Biochemist: The target is the CRISPR-associated protein Csd1 from Eubacterium, possibly a single domain of it: MGLNQETNNEAYVLGRIFSVIEDIQKTAKPKIVSNIADQCFSTACMKPLSVFPFIINQSSLWMREIGYKKPEKKEIYKEILINLYAKLTGGTELTYPKTLRIEEQGTFQFGYFHQKNEMAQYF

The starting nanobody, numbered sequentially like the target, is: QVQLQESGGGLVQAGGSLRLSCAVSGIIVSLIIIYWYRQAPGKQRELVAIINREGTTYYADSAKGRFTISRDNTKNTVYLQMDNLKPEDTAVYYCNAFYNFRRYWGQGTQVTVSS

In silico complex, binder last:
Amino acid sequence: MGLNQETNNEAYVLGRIFSVIEDIQKTAKPKIVSNIADQCFSTACMKPLSVFPFIINQSSLWMREIGYKKPEKKEIYKEILINLYAKLTGGTELTYPKTLRIEEQGTFQFGYFHQKNEMAQYF
Amino acid sequence: QVQLQESGGGLVQAGGSLRLSCAVSGIIVSLIIIYWYRQAPGKQRELVAIINREGTTYYADSAKGRFTISRDNTKNTVYLQMDNLKPEDTAVYYCNAFYNFRRYWGQGTQVTVSS
Repeated sequence: MGLNQETNNEAYVLGRIFSVIEDIQKTAKPKIVSNIADQCFSTACMKPLSVFPFIINQSSLWMREIGYKKPEKKEIYKEILINLYAKLTGGTELTYPKTLRIEEQGTFQFGYFHQKNEMAQYF
Repeated sequence: QVQLQESGGGLVQAGGSLRLSCAVSGIIVSLIIIYWYRQAPGKQRELVAIINREGTTYYADSAKGRFTISRDNTKNTVYLQMDNLKPEDTAVYYCNAFYNFRRYWGQGTQVTVSS
């Protein structure tokens, strides 16, 4: 099952975003023992509003760190996130669902794993 | 569909200059990120230069101060000006674009610097 790049399904796109931010963290902090997936994947999947504002904000800080040593990767991550945020919003402000229903949690997980499997092809 | 075509390679003496071109079709060049890479036989591909959508540039340490990446929006083309060339710059040079979750590669242009 391959990545669906065309869908704007909110849960799927949120799963994709989570995977990208996880990869950003790993690039910025290659020696980290416990990443955001270990710490908050389940909560992000069930209650996106509780997690996404924080991890998106953290991703900006990690992107700054990446920019000093790996500008090639920073430019790719930036382009990916801009496109994913565009799929998530119809307007100018990011908003997140308070909760996801069980079916939507499955869709989130598909988005996460499909995107994770594609990350190496970008680099 | 995005397509890239490199040109401008050739044989040059050490200390000389070349200008490589990356002609872009299928998309407006200011909407994509363009990378220049190079690969010598038996060696890993290495980054040379980047120009992003905003026009911000980056250079690898081996290229800094000698190479200049630029973009001409009217010709839909990205250039790599290479000055003070050295034998270790001998390689196939590739332009590469990243757009809409995909990478696009040109076929490459050979640069050979003789001592």

Structural biologist: Every structure and binding effect here is computed rather than measured.

Biochemist: The first trial swaps R53->K, Y58->N and F98->E in the binder. Is it predicted to bind worse?

Structural biologist: Yes, far worse, with no reliable placement on the target. In the parent sequence, R53 in CDR2 forms a salt bridge with target E79, Y58 rests against target P71, and F98 in CDR3 covers target I76, E79, I80 and Y122. A glutamate among greasy side chains and beside another acid seems unfavorable, though the swaps can't be separated.

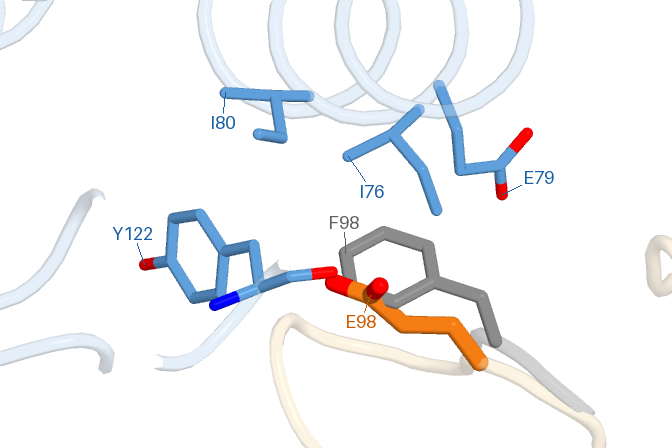
F98->E overlaid on the parent pose near target I76, E79, I80 and Y122, with the old side chain gray, the new one orange and target residues blue. The close-ups each come from a single predicted structure, whose polar contacts are dashed; the discussion ignores those that don't recur across predictions.

Biochemist: With I33->L and R53->L, does the modelled hold change?

Structural biologist: Not really, so the parent sequence stays. In CDR1, L33 keeps isoleucine's contacts with target E75 and E79 and adds I76. L53 gives up the salt bridge but still touches E79. Around target E72, binder Y37 and R103 let go while Y35 gains a backbone hydrogen bond and L47 makes contact. Gains may be offsetting losses.

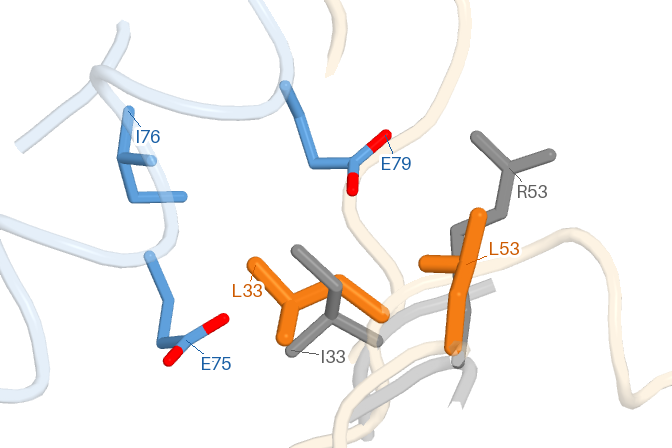
I33->L and R53->L beside target E75, I76 and E79.

Biochemist: What is the predicted verdict on T57->L with R103->H: help, hindrance or neither?

Structural biologist: A large help, and this becomes the parent sequence. Position 57 in CDR2 has no steady target contact either way. In CDR3, histidine keeps arginine's hydrogen bond to the backbone of target Y122 but drops the salt bridge to E72. Binder Y37 also leaves E72, while L47 meets it and Y35 bonds to its backbone, losing I76. Binder I50 gains target P71. These shifts don't clearly explain so large a gain.

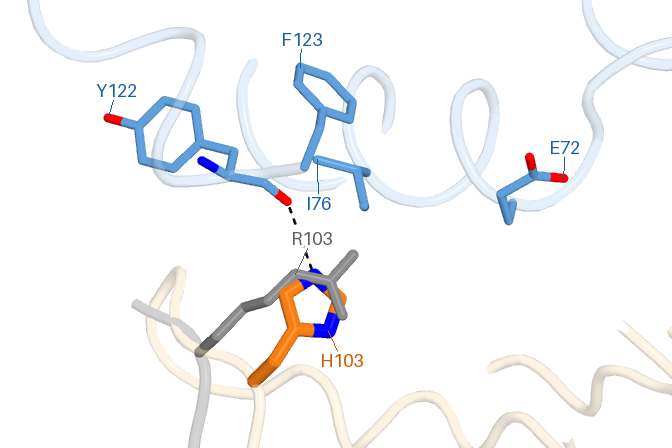
R103->H with target E72, I76, Y122 and F123.

Biochemist: Tell me plainly whether R53->N, Y58->H and F101->N help or harm predicted binding.

Structural biologist: They harm it greatly, leaving no trustworthy complex. The parent's F101, in CDR3, lies against target I80, N83 and Y122, and a small polar asparagine would probably cover that patch poorly. The charge facing target E79 and the tyrosine against P71 go too, so the cause is uncertain.

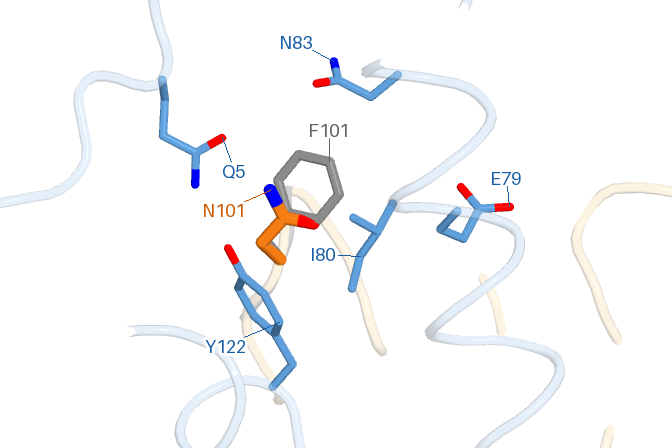
F101->N overlaid on the parent pose near target I80, N83 and Y122.

Biochemist: Is computed binding lower or higher after I33->R, R53->V and Y58->H?

Structural biologist: Much lower, and the binder finds no settled position. Arginine might seem suited to target E75 and E79, but it may be too long for the space I33 fills against them. Valine can't form the salt bridge, although leucine managed without it, and histidine changes the contact with target P71.

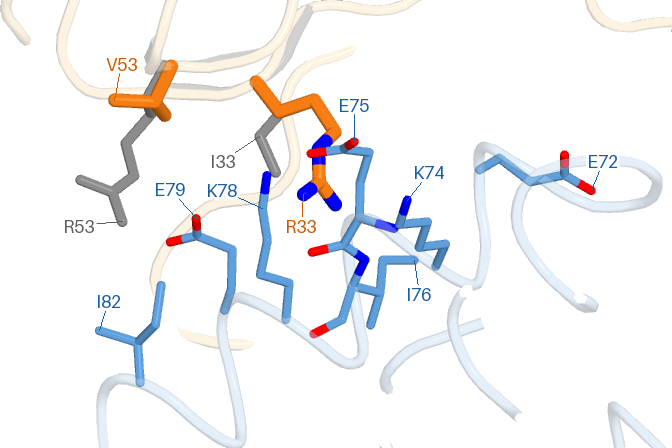
I33->R and R53->V overlaid on the parent pose near target E75, K78 and E79.

Biochemist: Is the variant with Y58->A, F98->L and F101->L expected to bind worse?

Structural biologist: Yes, far worse, with no credible docking. The parent's rings meet target P71 through Y58, I76 and E79 through F98, and I80, N83 and Y122 through F101. The replacements are all nonpolar but smaller, which suggests that greasiness can't substitute for broad, flat surfaces somewhere in this set.

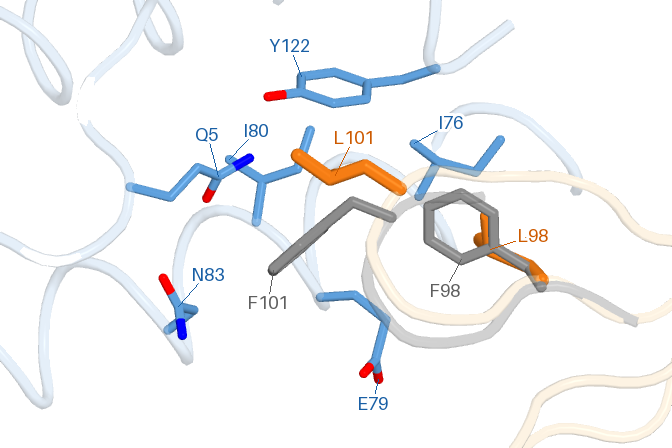
F98->L and F101->L overlaid on the parent pose near target I76, I80 and Y122.

Biochemist: If we swap in I34->V, F101->N and H103->R, does the predicted hold differ?

Structural biologist: Yes, it weakens sharply, and the arrangement is uncertain. Binder I34 has no steady target contact, and arginine at 103 has already shown it can bond to target Y122 as histidine does. Losing F101's ring from target I80 and Y122 is my main suspect, though valine could disturb the nanobody's core.

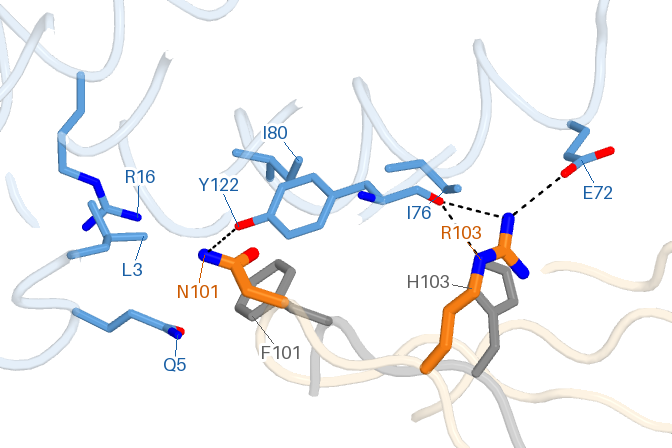
F101->N and H103->R with target E72, I80 and Y122.

Biochemist: Your verdict from the models on Y35->L with I50->P?

Structural biologist: A major hindrance, with no dependable binding mode. Binder Y35 touches target E72 and hydrogen-bonds to its backbone, which leucine's side chain cannot do. Binder I50 sits against target P71 and E72, and proline, lacking a backbone NH, could distort its strand. Either swap might suffice.

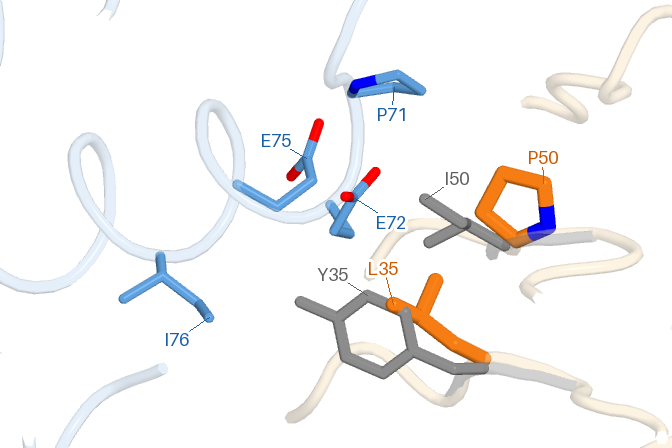
Y35->L and I50->P overlaid on the parent pose near target P71 and E72.

Biochemist: Do I33->S, Y58->S and F101->N help or harm in the predictions?

Structural biologist: They harm substantially, and no clear complex emerges. Small polar groups replace I33 against target E75 and E79, Y58 against P71, and F101 against I80, N83 and Y122. That plausibly removes too much buried surface. F101->N recurs in these losses, but always in company.

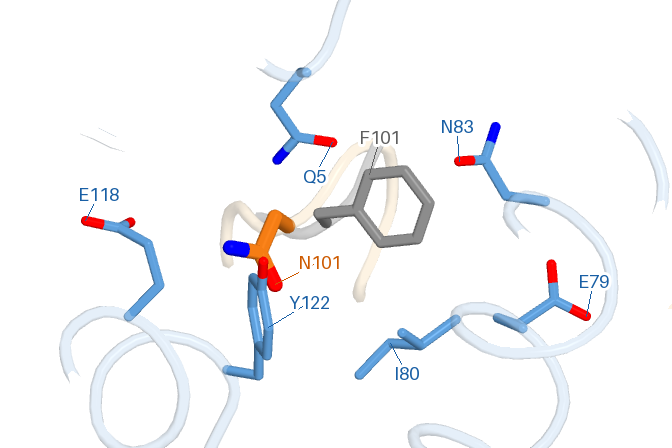
F101->N overlaid on the parent pose near target I80, N83 and Y122.

Biochemist: Is predicted binding lower or higher with Y35->N, R53->Y and F98->I?

Structural biologist: Far lower, without a convincing placement. Asparagine probably can't match Y35's reach to the backbone of target E72. Tyrosine removes the charge paired with target E79, and branched isoleucine presents a different shape from F98 to target I76 and E79. Their shares are unknown.

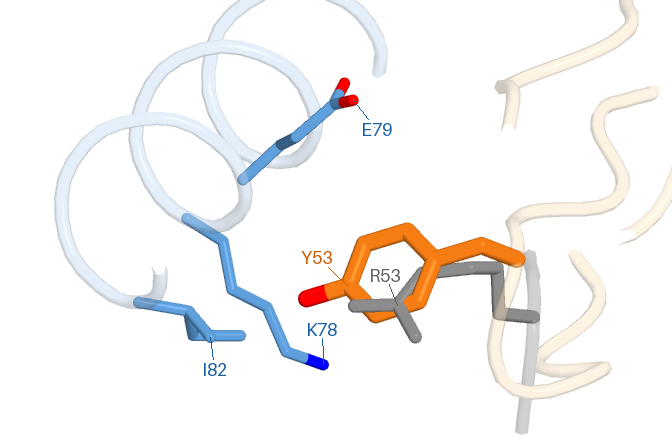
R53->Y with target K78, E79 and I82.

Biochemist: Do the models have E54->D with Y58->L binding worse?

Structural biologist: Yes, much worse, and they can't place it reliably. Binder E54 in CDR2 forms a salt bridge with target K78. Aspartate keeps the charge but may fall short, while leucine may fit target P71 less well than tyrosine. The parent's contacts don't readily explain such a drop from modest changes.

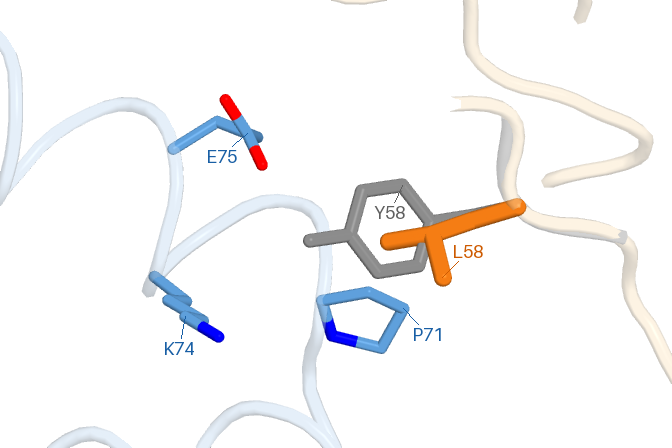
Y58->L overlaid on the parent pose near target P71, K74 and E75.

Biochemist: With Y35->W, I50->R and E54->W, is the hold expected to change?

Structural biologist: Yes, it falls away badly, with no well-defined complex. Binder Y35 and I50 both lie against target E72, so enlarging both probably crowds that spot, whatever attraction arginine offers. Tryptophan at 54 also can't form the salt bridge to target K78.

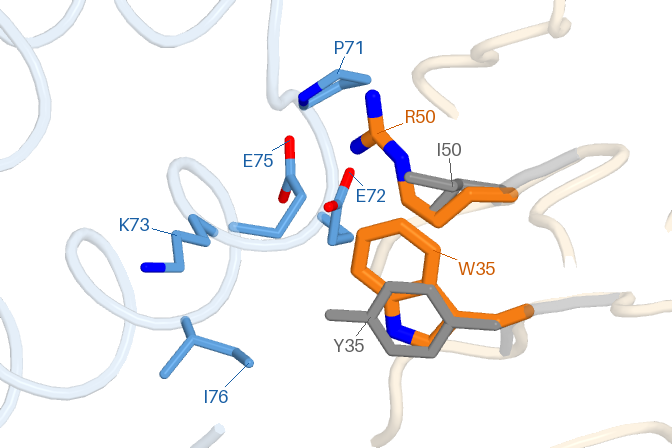
Y35->W and I50->R overlaid on the parent pose near target P71, E72 and E75.

Biochemist: Are I33->R, N52->Y and H103->M a predicted help, hindrance or neither?

Structural biologist: A severe hindrance, and the docking is unresolved. Binder N52 in CDR2 hydrogen-bonds to target E75, which I33 also touches, so bulkier residues at both could clash. Methionine's side chain can't donate a hydrogen bond to the backbone of target Y122 as histidine's can.

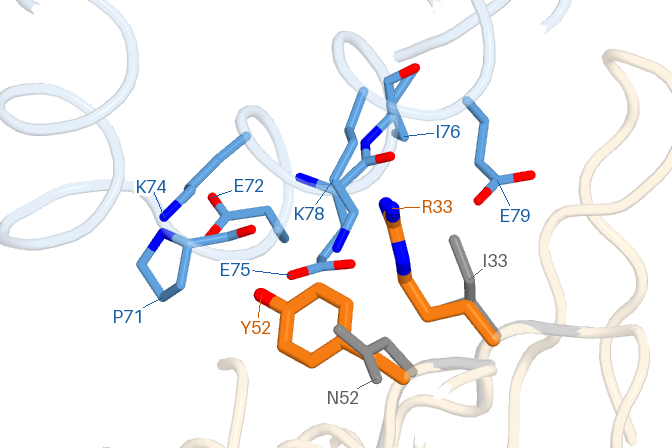
I33->R and N52->Y overlaid on the parent pose near target E75, K78 and E79.

Biochemist: Plainly, do I33->T, Y58->S and H103->R help or harm modelled binding?

Structural biologist: They help, giving a new parent sequence. T33 keeps target E75 but leaves E79, and serine still touches P71, so a ring at 58 isn't essential. R103 keeps the bond to target Y122 and restores the E72 salt bridge. Binder Y37 bonds to E72 again, and Y35 trades its backbone bond for contacts with target E75 and I76. No single swap can take the credit.

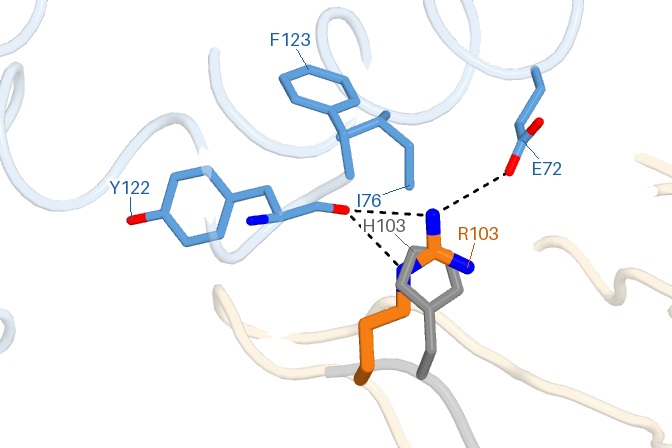
H103->R with target E72, I76, Y122 and F123.

Biochemist: Is expected binding lower or higher after T33->K and R103->I?

Structural biologist: Much lower, with no believable fit. Isoleucine's side chain can neither pair with target E72 nor bond to the backbone of Y122, as R103 does. Lysine replaces a compact threonine against target E75. As with arginine there, length may outweigh the attractive charge.

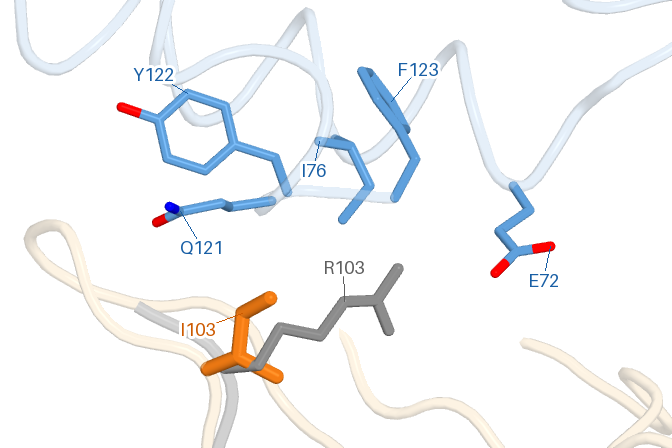
R103->I overlaid on the parent pose near target E72 and Y122.

Biochemist: Is a variant carrying Y35->L, S58->G and F98->Y predicted to bind worse?

Structural biologist: Yes, far worse, and its position is indeterminate. Leucine shrinks the surface Y35 offers target E72, E75 and I76, and glycine removes the side chain at P71. Tyrosine adds a hydroxyl where F98 nestles among target I76, E79, I80 and Y122, which could be costly to bury.

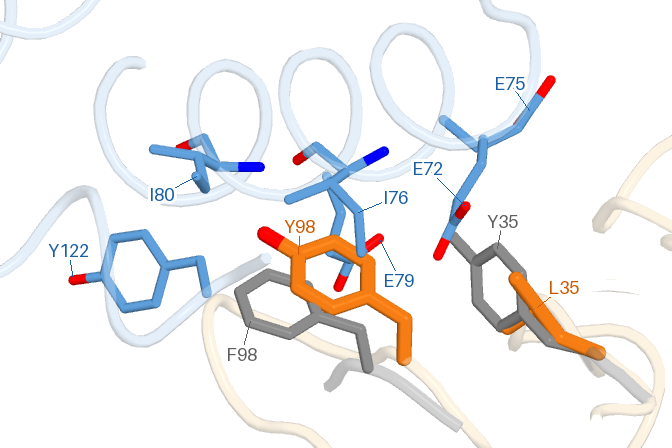
F98->Y and Y35->L overlaid on the parent pose near target E72, I76, I80 and Y122.

Biochemist: If we make I28->L, S58->Y and R103->H, does the computed hold differ?

Structural biologist: Yes, it holds on better, and this is now the parent sequence. Position 28 in CDR1 has no steady target contact either way, and Y58 meets target P71 as serine did. H103 gives up the E72 salt bridge but both bonds to and leans against target Y122. Binder Y37 leaves E72, and Y35 leaves I76. The snugger fit at Y122 may contribute, but the contacts don't settle it.

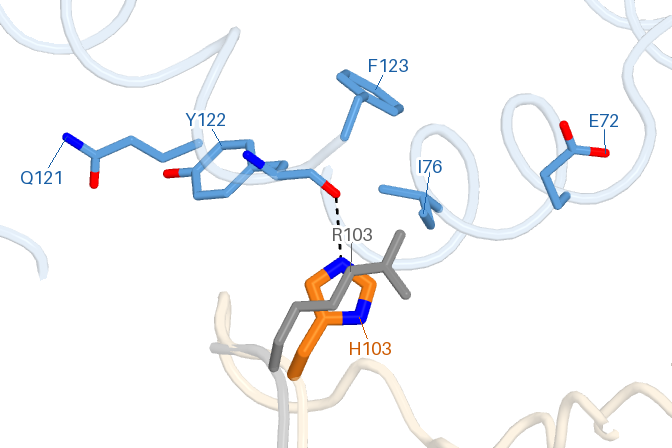
R103->H with target E72, Q121, Y122 and F123.

Biochemist: And the predicted verdict on N52->K, Y58->I and H103->Y?

Structural biologist: A large hindrance, with no secure placement. Lysine may overshoot where N52 bonds to target E75, and isoleucine reshapes the contact with P71. Tyrosine stays aromatic but probably can't reproduce histidine's bond to the backbone of target Y122. The parent sequence stays.

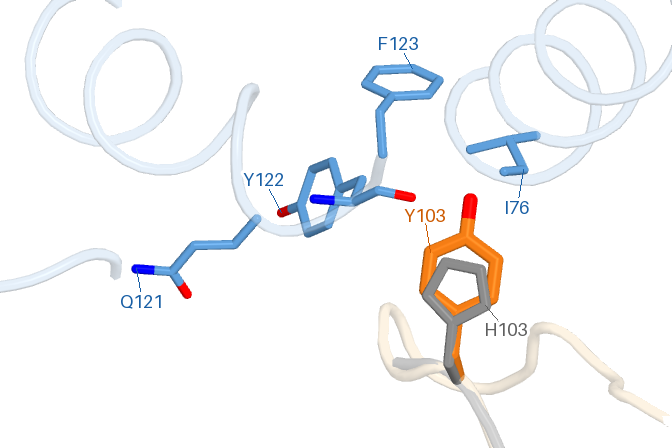
H103->Y overlaid on the parent pose near target I76, Q121 and Y122.

Biochemist: Which design comes out best overall?

Structural biologist: The one carrying I28->L, I33->T, T57->L and R103->H. It is predicted to bind far better than the start, with a confidently modelled interface. Its sequence is: QVQLQESGGGLVQAGGSLRLSCAVSGILVSLITIYWYRQAPGKQRELVAIINREGTLYYADSAKGRFTISRDNTKNTVYLQMDNLKPEDTAVYYCNAFYNFRHYWGQGTQVTVSS

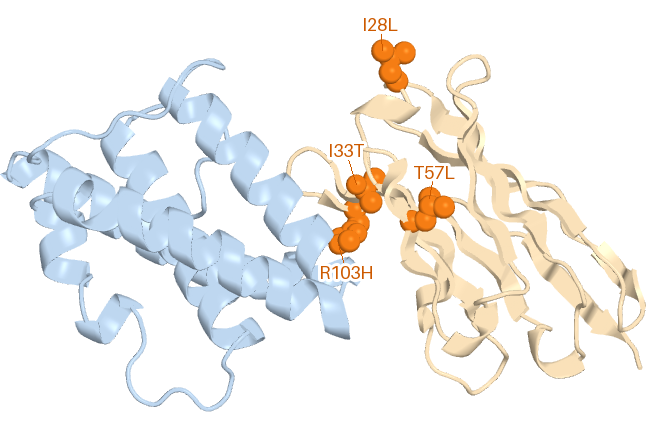
The final complex, with the target pale blue, the binder pale orange and side chains that differ from the start as orange spheres.

Biochemist: So what does this target want from a binder?

Structural biologist: The predictions favor phenylalanines at binder 98 and 101, covering the largely nonpolar patch around target I76, I80, L84 and Y122. Beside them, 103 suits a hydrogen-bond donor for the Y122 backbone, either histidine or arginine.

Along the target's helix from P71 to E79, they favor binder Y35, L47 and I50 against E72, a compact uncharged residue at 33 and asparagine at 52 against E75, and E54 paired with K78. Binder R53 pairs with target E79, though leucine is tolerated, and tyrosine or serine at 58 can meet P71. The best design also has leucines at 28 and 57, whose roles the contacts don't explain.

They disfavor replacing Y35, F98 or F101, disrupting I50, and putting long positive side chains at 33, 50 or 52 just because the target surface is acidic. Every trial combines swaps, so these preferences for individual positions remain inferences.